The target is a YbjN domain-containing protein from Acidithiobacillus ferrivorans: MRLLSEEEITLDVIRDVLKNVCHQVVEEDGSLWVSDESVSVGKKDGDSIVTFSFFIALPEHVDESTVRNVTLHCNDRYMFCKTIARDGYLEMYYQLDVAGGIFAHNIIHSIRRTSKIATGIVERLDALDLLNSGES

The starting binder is a nanobody, numbered sequentially along its chain: EVKLVESGGGLVQPGGSLRLSCAASGSISNFYFMGWYRQTPGKQRDLVADIYANGLSRYGDSVKGRFTISRDNTKNTVYLQMNSLKPEDTAVYYCYGFSPNPRKYWGQGTQVTVSS

A model of the two together, with the target as the first chain:
């Protein structure tokens, strides 16, 4: 298990860590796309925060009050992440502070946990019929 | 320039099957999710199914159990297997994808007609 210093924790190092454990990773402008988990990984230069995001589809004609209520519902029920409404989708994200360094395993686990939580959100919203087209 | 191109539409008898494909072309490498909407004249587009890169999928109520969505992330291609087709499935089927630079892309549509 490798301890990464704060200075080592760059998108390039994160990419290599993920590829070493056989995740499918694509580089994008300012982020990594971990396609097998549907998670985007972001880190800004000079920042100690790594952000893990899952983007949840919204139906084309869902109204704003439904989106607001779903967002509140998700934030009330799920502890490790925040869900926020964006233009045409929900962003569910988790932020990890890596100041002082962190084990590479914690980054890998954070991606997998983000994907698992977001999957649970999508499944719950579908089961409760909260995001279906034409219904609130 | 990214384009989504549907194929596999056509005329089929009730109870039959069709398989739609939609491939992305151009420079964009990944979609957060891809899927299918359908539209009949005079109505809004309805969600048929969508699928995330990790395989998580969602279906409209009227197609659950009859349709199966799948995707190939390396080809940016989404498929819709439509079984037990009914006349009410007659519509133009639109492929869509949602990109990392949060932009929605739509295909041109492919006609599916279910009639005797």
């Amino acid at each position: 298990m490798r301890l990464l210093s704060e200075e080592e924790i760059t998108l390039d190092v994160i990419r290599d860590v993920l590829k070493n454990v056989c995740h499918q990773v694509v580089e994008e402008d300012g982020s990594l796309w971990v396609s097998d988990e549907s998670v985007s990984v972001g880190k800004k230069d000079g920042d100690s925060i790594v952000t893990f995001s899952f983007f949840i589809a919204l139906p084309e004609h869902v109204d704003e009050s439904t989106v607001r209520n779903v967002t509140l519902h998700c934030n009330d029920r799920y502890m490790f992440c925040k869900t926020i409404a964006r233009d045409g989708y929900l962003e569910m994200y988790y932020q990890l502070d890596v100041a002082g360094g962190i084990f590479a395993h914690n980054i890998i686990h954070s991606i997998r946990r983000t994907s698992k939580i977001a999957t649970g959100i999508v499944e719950r919203l579908d089961a409760l019929d909260l995001l279906n087209s034409g219904e609130s | 320039e990214v384009k989504l191109v549907e194929s596999g539409g056509g005329l089929v008898q009730p109870g039959g099957s069709l398989r739609l494909s939609c491939a992305a072309s151009g420079s964009i490498s990944n979609f957060y999710f891809m899927g299918w909407y359908r539209q009949t004249p005079g109505k809004q587009r309805d969600l048929v199914a969508d699928i995330y890169a990790n395989g998580l999928s969602r279906y409209g109520d009227s197609v659950k159990g009859r349709f199966t969505i799948s995707r190939d992330n390396t080809k940016n291609t989404v498929y819709l297997q439509m079984n037990s087709l009914k006349p009410e499935d007659t519509a133009v089927y639109y492929c869509y994808g949602f990109s990392p630079n949060p932009r929605k892309y739509w295909g041109q549509g492919t006609q599916v007609t279910v009639s005797s």

All structures and binding effects here are computed, not measured, and could be mistaken.

## Round 1

The binder's CDR1 takes phenylalanine in place of Asn30, which hydrogen-bonds to target Trp33, and asparagine in place of Tyr32, which lies against target Trp33 and Phe55. My read of the prediction is a loss in affinity. Asn32 keeps both neighbours and bonds to Phe55's backbone, but Phe30 only grazes the target, perhaps a poor exchange for a hydrogen bond.

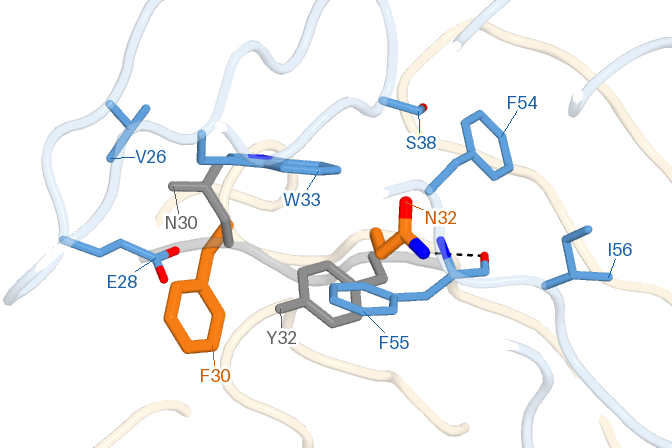
Positions 30 and 32 as phenylalanine and asparagine near target Trp33 and Phe55, with old side chains gray, new ones orange and target residues blue. The close-ups each come from a single predicted structure, whose polar contacts are dashed; the text counts only contacts that most of the models share.

## Round 2

Next come proline in place of Tyr32 and leucine in place of CDR3's Phe98, which touches target Tyr89. The binder's predicted hold is weaker. Pro32 retains tyrosine's partners and Leu98 adds target Phe55, so the contacts don't explain the drop.

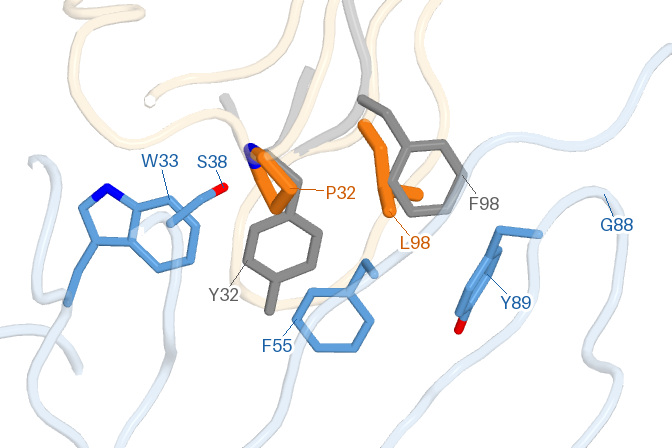
Proline at 32 and leucine at 98, with target Trp33, Phe55 and Tyr89.

## Round 3

We have serine in place of CDR2's Ala53, which meets target Trp33, Ser35 and Ser38, and leucine in place of CDR3's Pro102, which brushes target Tyr89. I'd call the pair a predicted winner, and it becomes the current lead. Ser53 hydrogen-bonds to Ser38 and the Ser35 backbone, while Leu102 and binder Phe98 reach target Phe55. Either polar pairing or hydrophobic burial could be responsible.

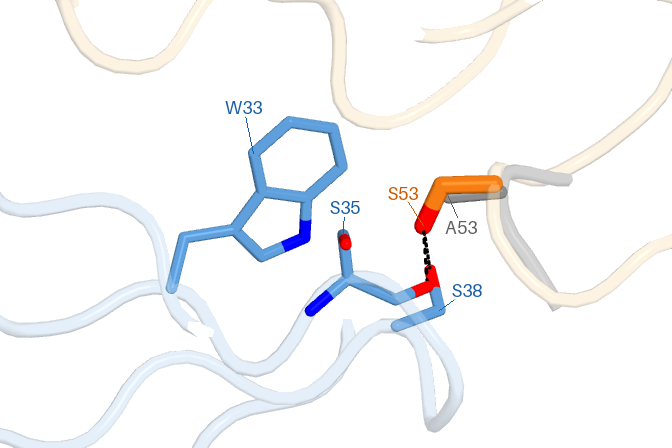
Serine at 53, with target Trp33, Ser35 and Ser38.

## Round 4

Here it is aspartate in place of Tyr32, beside target Trp33 and Phe55, and leucine in place of CDR3's Pro100, which touches target Glu28. Modelled binding worsens. Leu100 adds Trp33, but Asp32 trades both aromatic neighbours for a hydrogen bond to target Ser38. I suspect that patch dislikes a carboxylate.

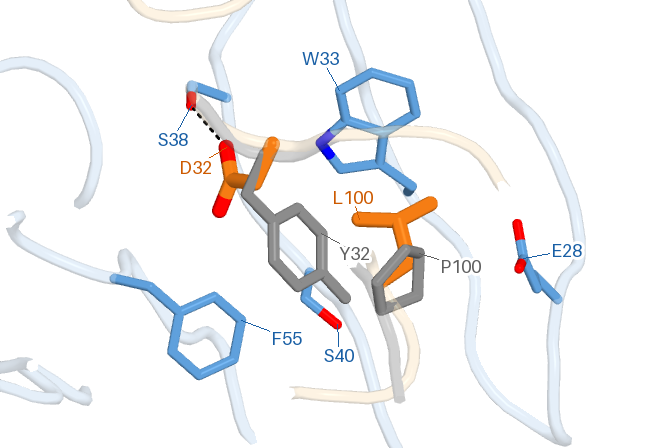
Aspartate at 32 and leucine at 100, with target Glu28, Trp33, Ser38 and Phe55.

## Round 5

Histidine goes in place of CDR1's Phe33, which covers target Phe55, Ile56 and Ala57, with arginine in place of Pro100, next to target Glu28. I read the result as a probable loss in predicted affinity. Arg100 forms a salt bridge with Glu28, but His33 has only a hydrogen bond to Ala57's backbone. The lost hydrophobic cover may outweigh the new charge pair.

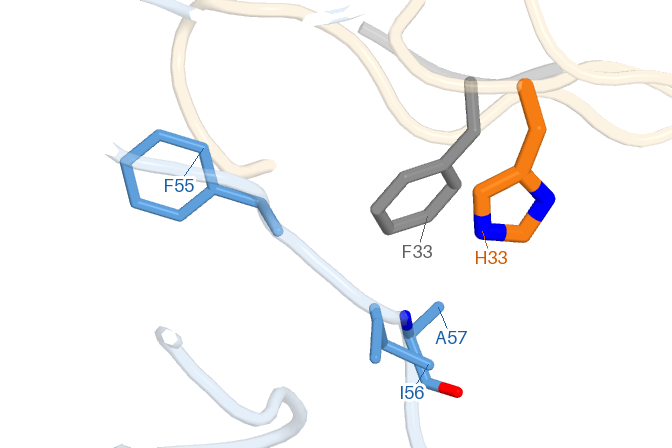
Histidine at 33, with target Phe55, Ile56 and Ala57.

## Round 6

This round puts tryptophan in place of Tyr32, by target Trp33 and Phe55, and leucine in place of CDR2's Tyr52, which touches target Phe54, Ile56 and Val122 and bonds to Ala57's backbone. The modelled hold is much weaker. Trp32 spreads across more surface, but Leu52 reaches only Ser38 and Phe54. Tyrosine's length and hydroxyl are probably missed, though the bulky tryptophan may contribute.

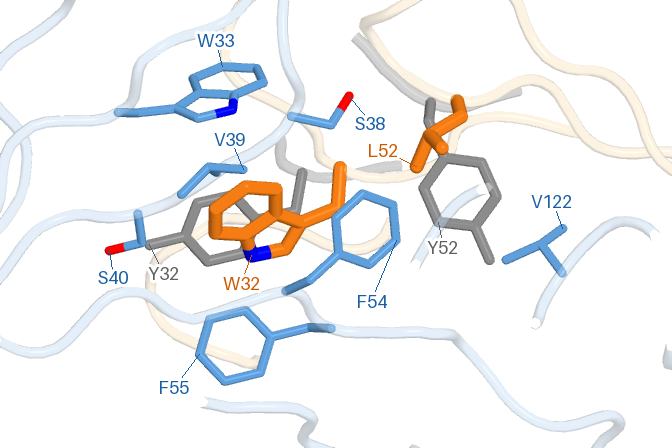
Tryptophan at 32 and leucine at 52, with target Trp33, Phe54, Phe55 and Val122.

## Round 7

Proline in place of Tyr32 returns, now with alanine in place of Ser53, the hydrogen-bond partner of target Ser35 and Ser38. I'd call this neutral for predicted binding, and the current lead stays. Pro32 still touches target Trp33 and Phe55, while Ala53 simply rests against Ser38. Neither the aromatic ring nor the serine hydroxyl looks essential.

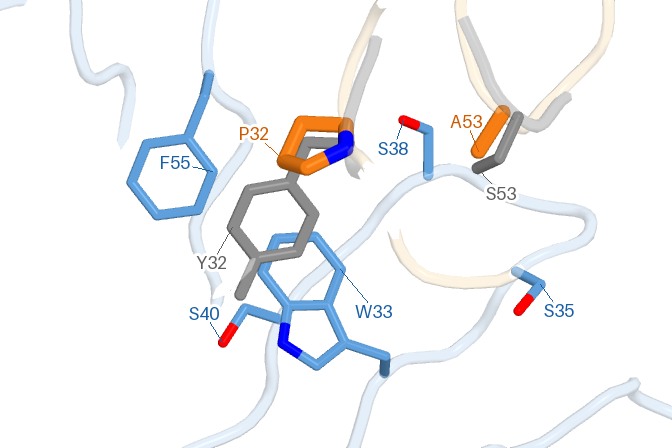
Proline at 32 and alanine at 53, with target Trp33, Ser35, Ser38 and Phe55.

## Round 8

The edit is arginine in place of CDR2's Tyr59, which only skims target Asp126. Computed binding worsens sharply. Arg59 is just as peripheral, and binder Asn30 loses its contacts with target Glu28 and Trp33. Local contacts don't explain so large an effect; the tyrosine may support the nanobody's own structure.

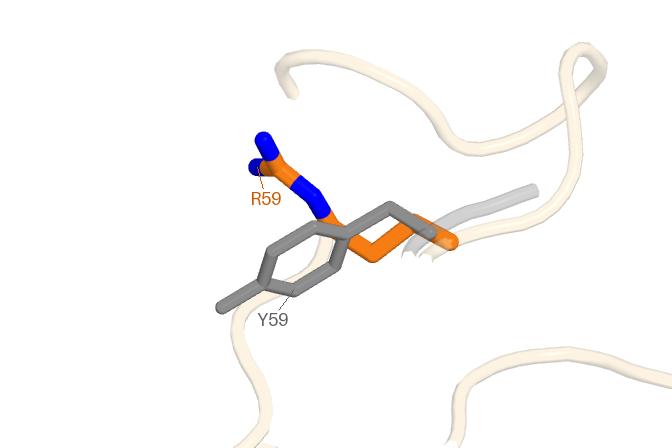
Arginine at 59, with no target residue close enough to draw.

## Round 9

Now serine stands in place of CDR2's Asn54, which touches target Glu37 and Ser38 and shares a backbone hydrogen bond with Ser35. My read is that predicted affinity falls. Ser54 bonds to Ser38 but loses the Ser35 link, so a shorter residue may seat this turn less well.

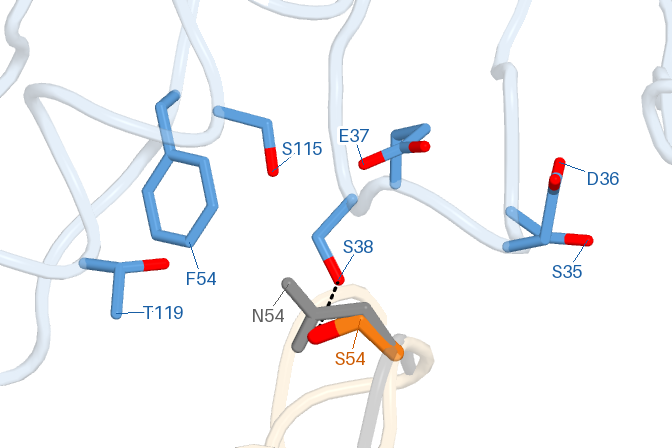
Serine at 54, with target Ser35, Glu37 and Ser38.

## Round 10

Proline in place of Tyr32, against target Trp33 and Phe55, is paired with isoleucine in place of Pro100, against target Glu28. The predicted hold is stronger, and this becomes the current lead. Pro32 keeps its neighbours and Ile100 adds Trp33. Covering that tryptophan from both loops plausibly helps, though neither edit is tested alone.

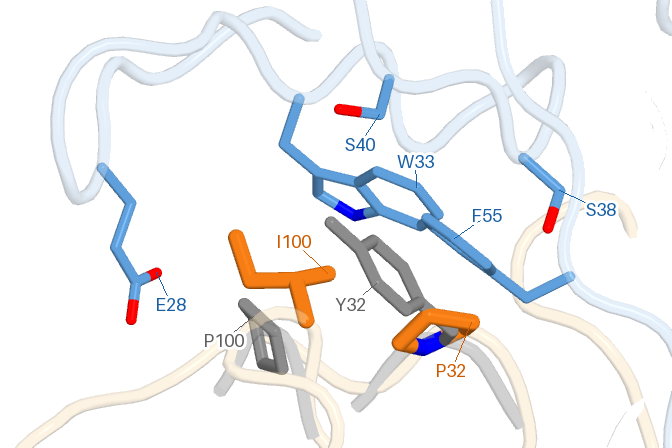
Proline at 32 and isoleucine at 100, with target Glu28, Trp33 and Phe55.

## Round 11

We try aspartate in place of Ser53, bonded to target Ser35 and Ser38, and alanine in place of Asn54, which now bonds to target Ser115. I'd call this a heavy loser in the model. Asp53 finds hydrogen bonds, but the Ser115 bond goes, binder Pro32 and Phe33 leave target Phe55, and binder Tyr52 leaves Ile56. A carboxylate near target Asp36 and Glu37 may unsettle the fit, as may the shortened neighbour.

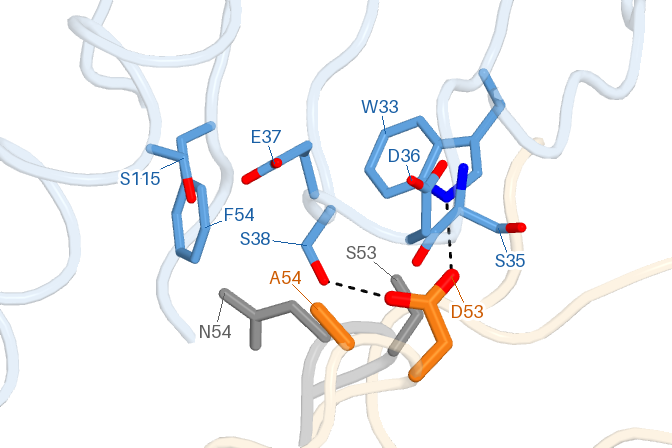
Aspartate at 53 and alanine at 54, with target Ser35, Asp36, Glu37 and Ser115.

## Round 12

This time it is alanine in place of CDR2's Leu56, which lies on the target helix at Thr119 and Val122. Predicted binding holds, and the edit is not kept. Ala56 scarcely reaches Thr119, suggesting that leucine's contacts contribute little.

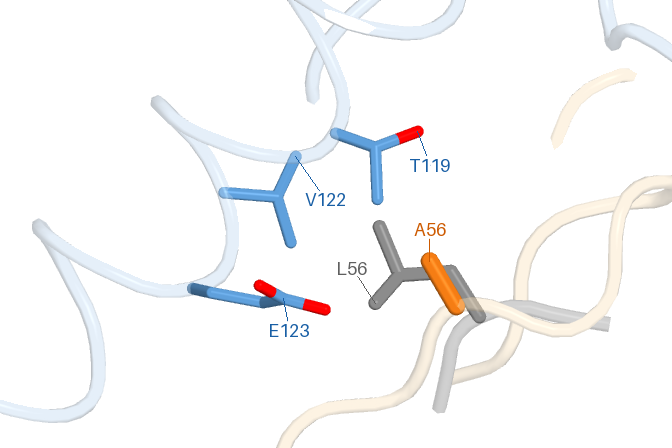
Alanine at 56, with target Thr119, Val122 and Glu123.

## Round 13

The same helix-facing position gets isoleucine in place of Leu56. I read no real difference in predicted affinity, and leucine stays. Ile56 keeps target Thr119 but loses Val122, again suggesting a tolerant site.

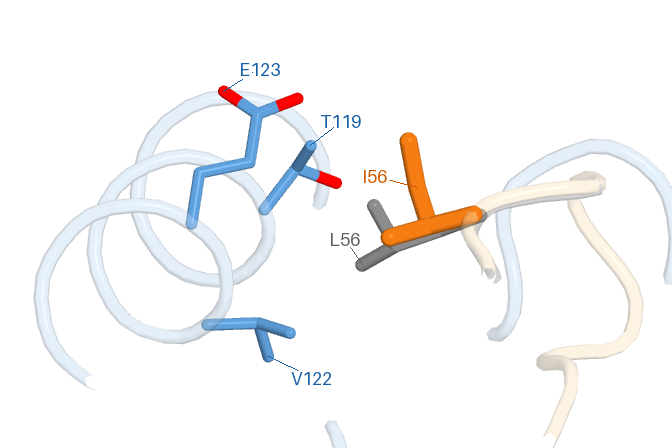
Isoleucine at 56, with target Thr119, Val122 and Glu123.

## Round 14

Alanine in place of Ser53 comes alone, removing the hydroxyl beside target Ser35 and Ser38. The modelled hold is essentially unchanged, and serine stays. Ala53 nestles against target Trp33, Ser35 and Ser38, so small size may matter more than hydrogen bonding. That hints that Leu102 supplied the gain in round 3, although the background now differs.

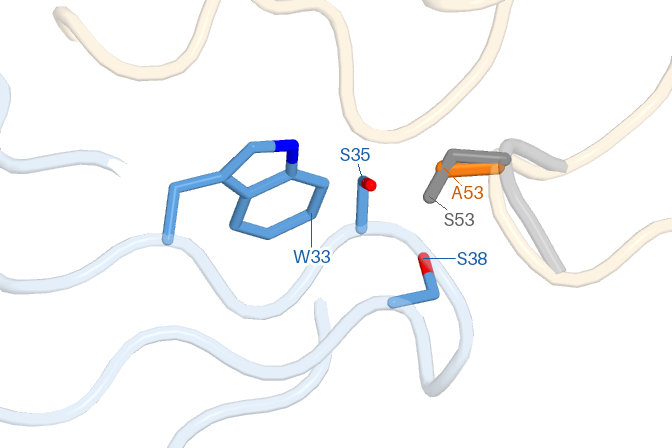
Alanine at 53, with target Trp33, Ser35 and Ser38.

## Round 15

CDR1 takes leucine in place of Phe31, which grazes target Trp33, and threonine in place of Phe33, which covers target Phe55, Ile56 and Ala57. I'd call the pair a major predicted loser. Leu31 makes no consistent contact, Thr33 hardly reaches Ala57, and binder Pro32 loses Phe55. As in round 5, uncovering this hydrophobic strand seems costly, although Phe31 might also shape the loop.

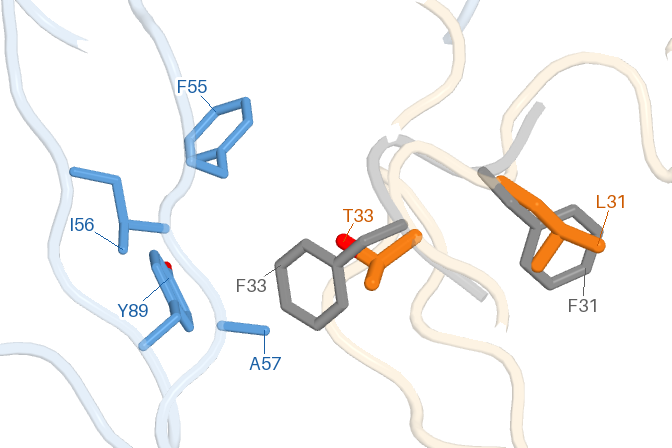
Leucine at 31 and threonine at 33, with target Phe55, Ile56 and Ala57.

## Round 16

Histidine goes in place of Asn54, which meets target Glu37, Ser38 and Ser115, with phenylalanine in place of CDR3's Asn101, which brushes target Asp29. Computed binding holds, and neither is kept. His54 adds target Asp36 and Phe54 and switches its hydrogen bond to Thr119, while Phe101 lies against Glu28 and Asp29. Extra contact with largely acidic surface apparently buys little.

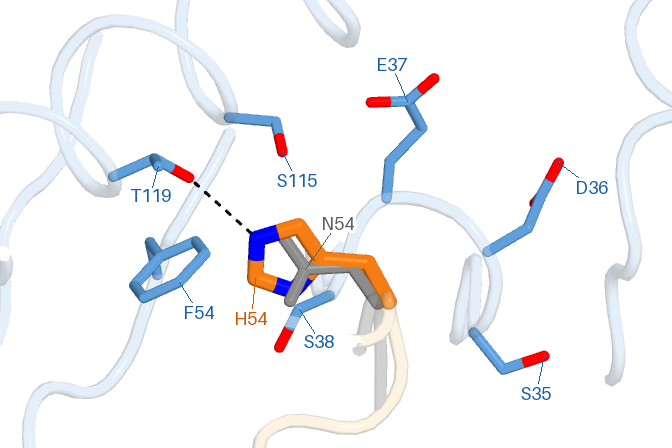
Histidine at 54, with target Asp36, Glu37, Phe54 and Thr119.

## Round 17

In CDR3 we have valine in place of Ile100, against target Glu28 and Trp33, and phenylalanine in place of Leu102, against target Phe55. My read is no real change in predicted affinity, so the current lead stands. Both keep their partners and Phe102 adds target Tyr89. Hydrophobic character probably matters more here than exact shape.

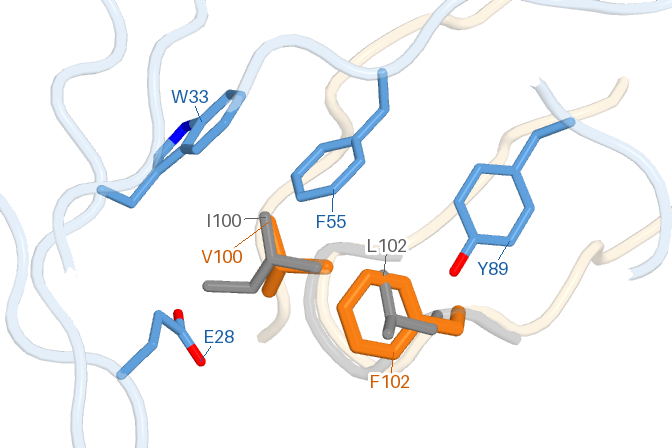
Valine at 100 and phenylalanine at 102, with target Glu28, Trp33, Phe55 and Tyr89.

## Round 18

Here isoleucine goes in place of CDR2's Arg58, which touches target Val122. The predicted hold is stronger, and the edit is kept. Ile58 contacts Val122 and Asp126, and the salt bridge from binder Lys64 to Asp126, lost in round 10, returns. A compact hydrophobe may suit the valine while leaving the aspartate to the lysine.

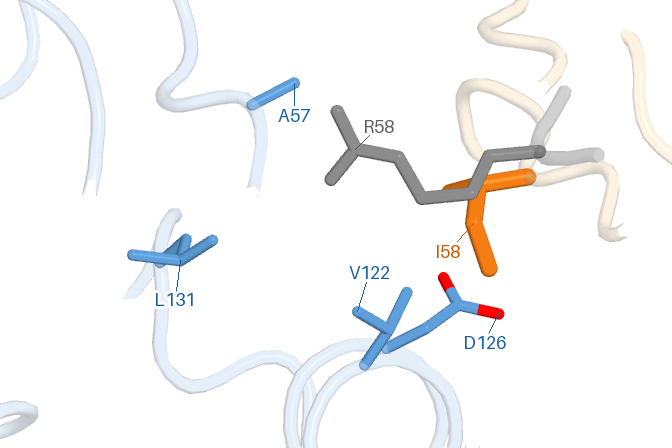
Isoleucine at 58, with target Val122 and Asp126.

## What the predictions favor

The best design carries Pro32, Ser53, Ile58, Ile100 and Leu102, and is predicted to bind far better than the start, with a confidently modelled interface: EVKLVESGGGLVQPGGSLRLSCAASGSISNFPFMGWYRQTPGKQRDLVADIYSNGLSIYGDSVKGRFTISRDNTKNTVYLQMNSLKPEDTAVYYCYGFSINLRKYWGQGTQVTVSS

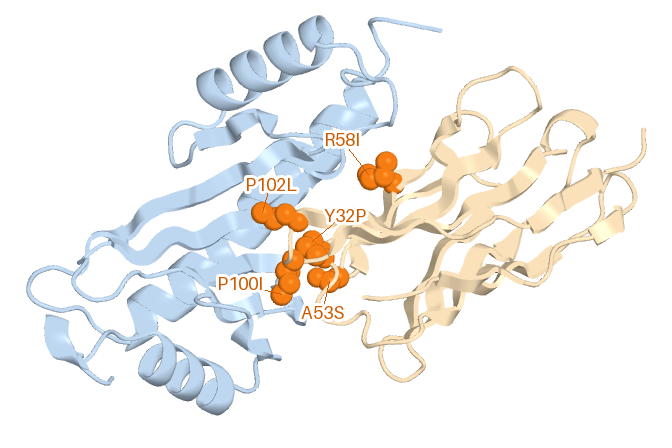
The final complex, target pale blue and binder pale orange, with side chains that differ from the start as orange spheres.

The predictions favor hydrophobic cover for the target's strands. Binder Phe33 and Tyr52 appear central, spanning target Phe54 through Ala57, though each is replaced only alongside another edit. Nonpolar residues at binder positions 32, 98, 100 and 102 cover target Trp33, Phe55 and Tyr89, with some latitude in shape at 100 and 102.

Near target Ser35 and Ser38, the models prefer a small, uncharged binder residue at 53 and a polar one larger than serine at 54. Along the target helix, they favor isoleucine at binder position 58 beside the framework Lys64 salt bridge, while 56 is forgiving.

They argue against aspartate at binder positions 32 or 53, against giving up the rings of Phe33 or Tyr52, and against arginine in place of Tyr59, however peripheral that residue looks.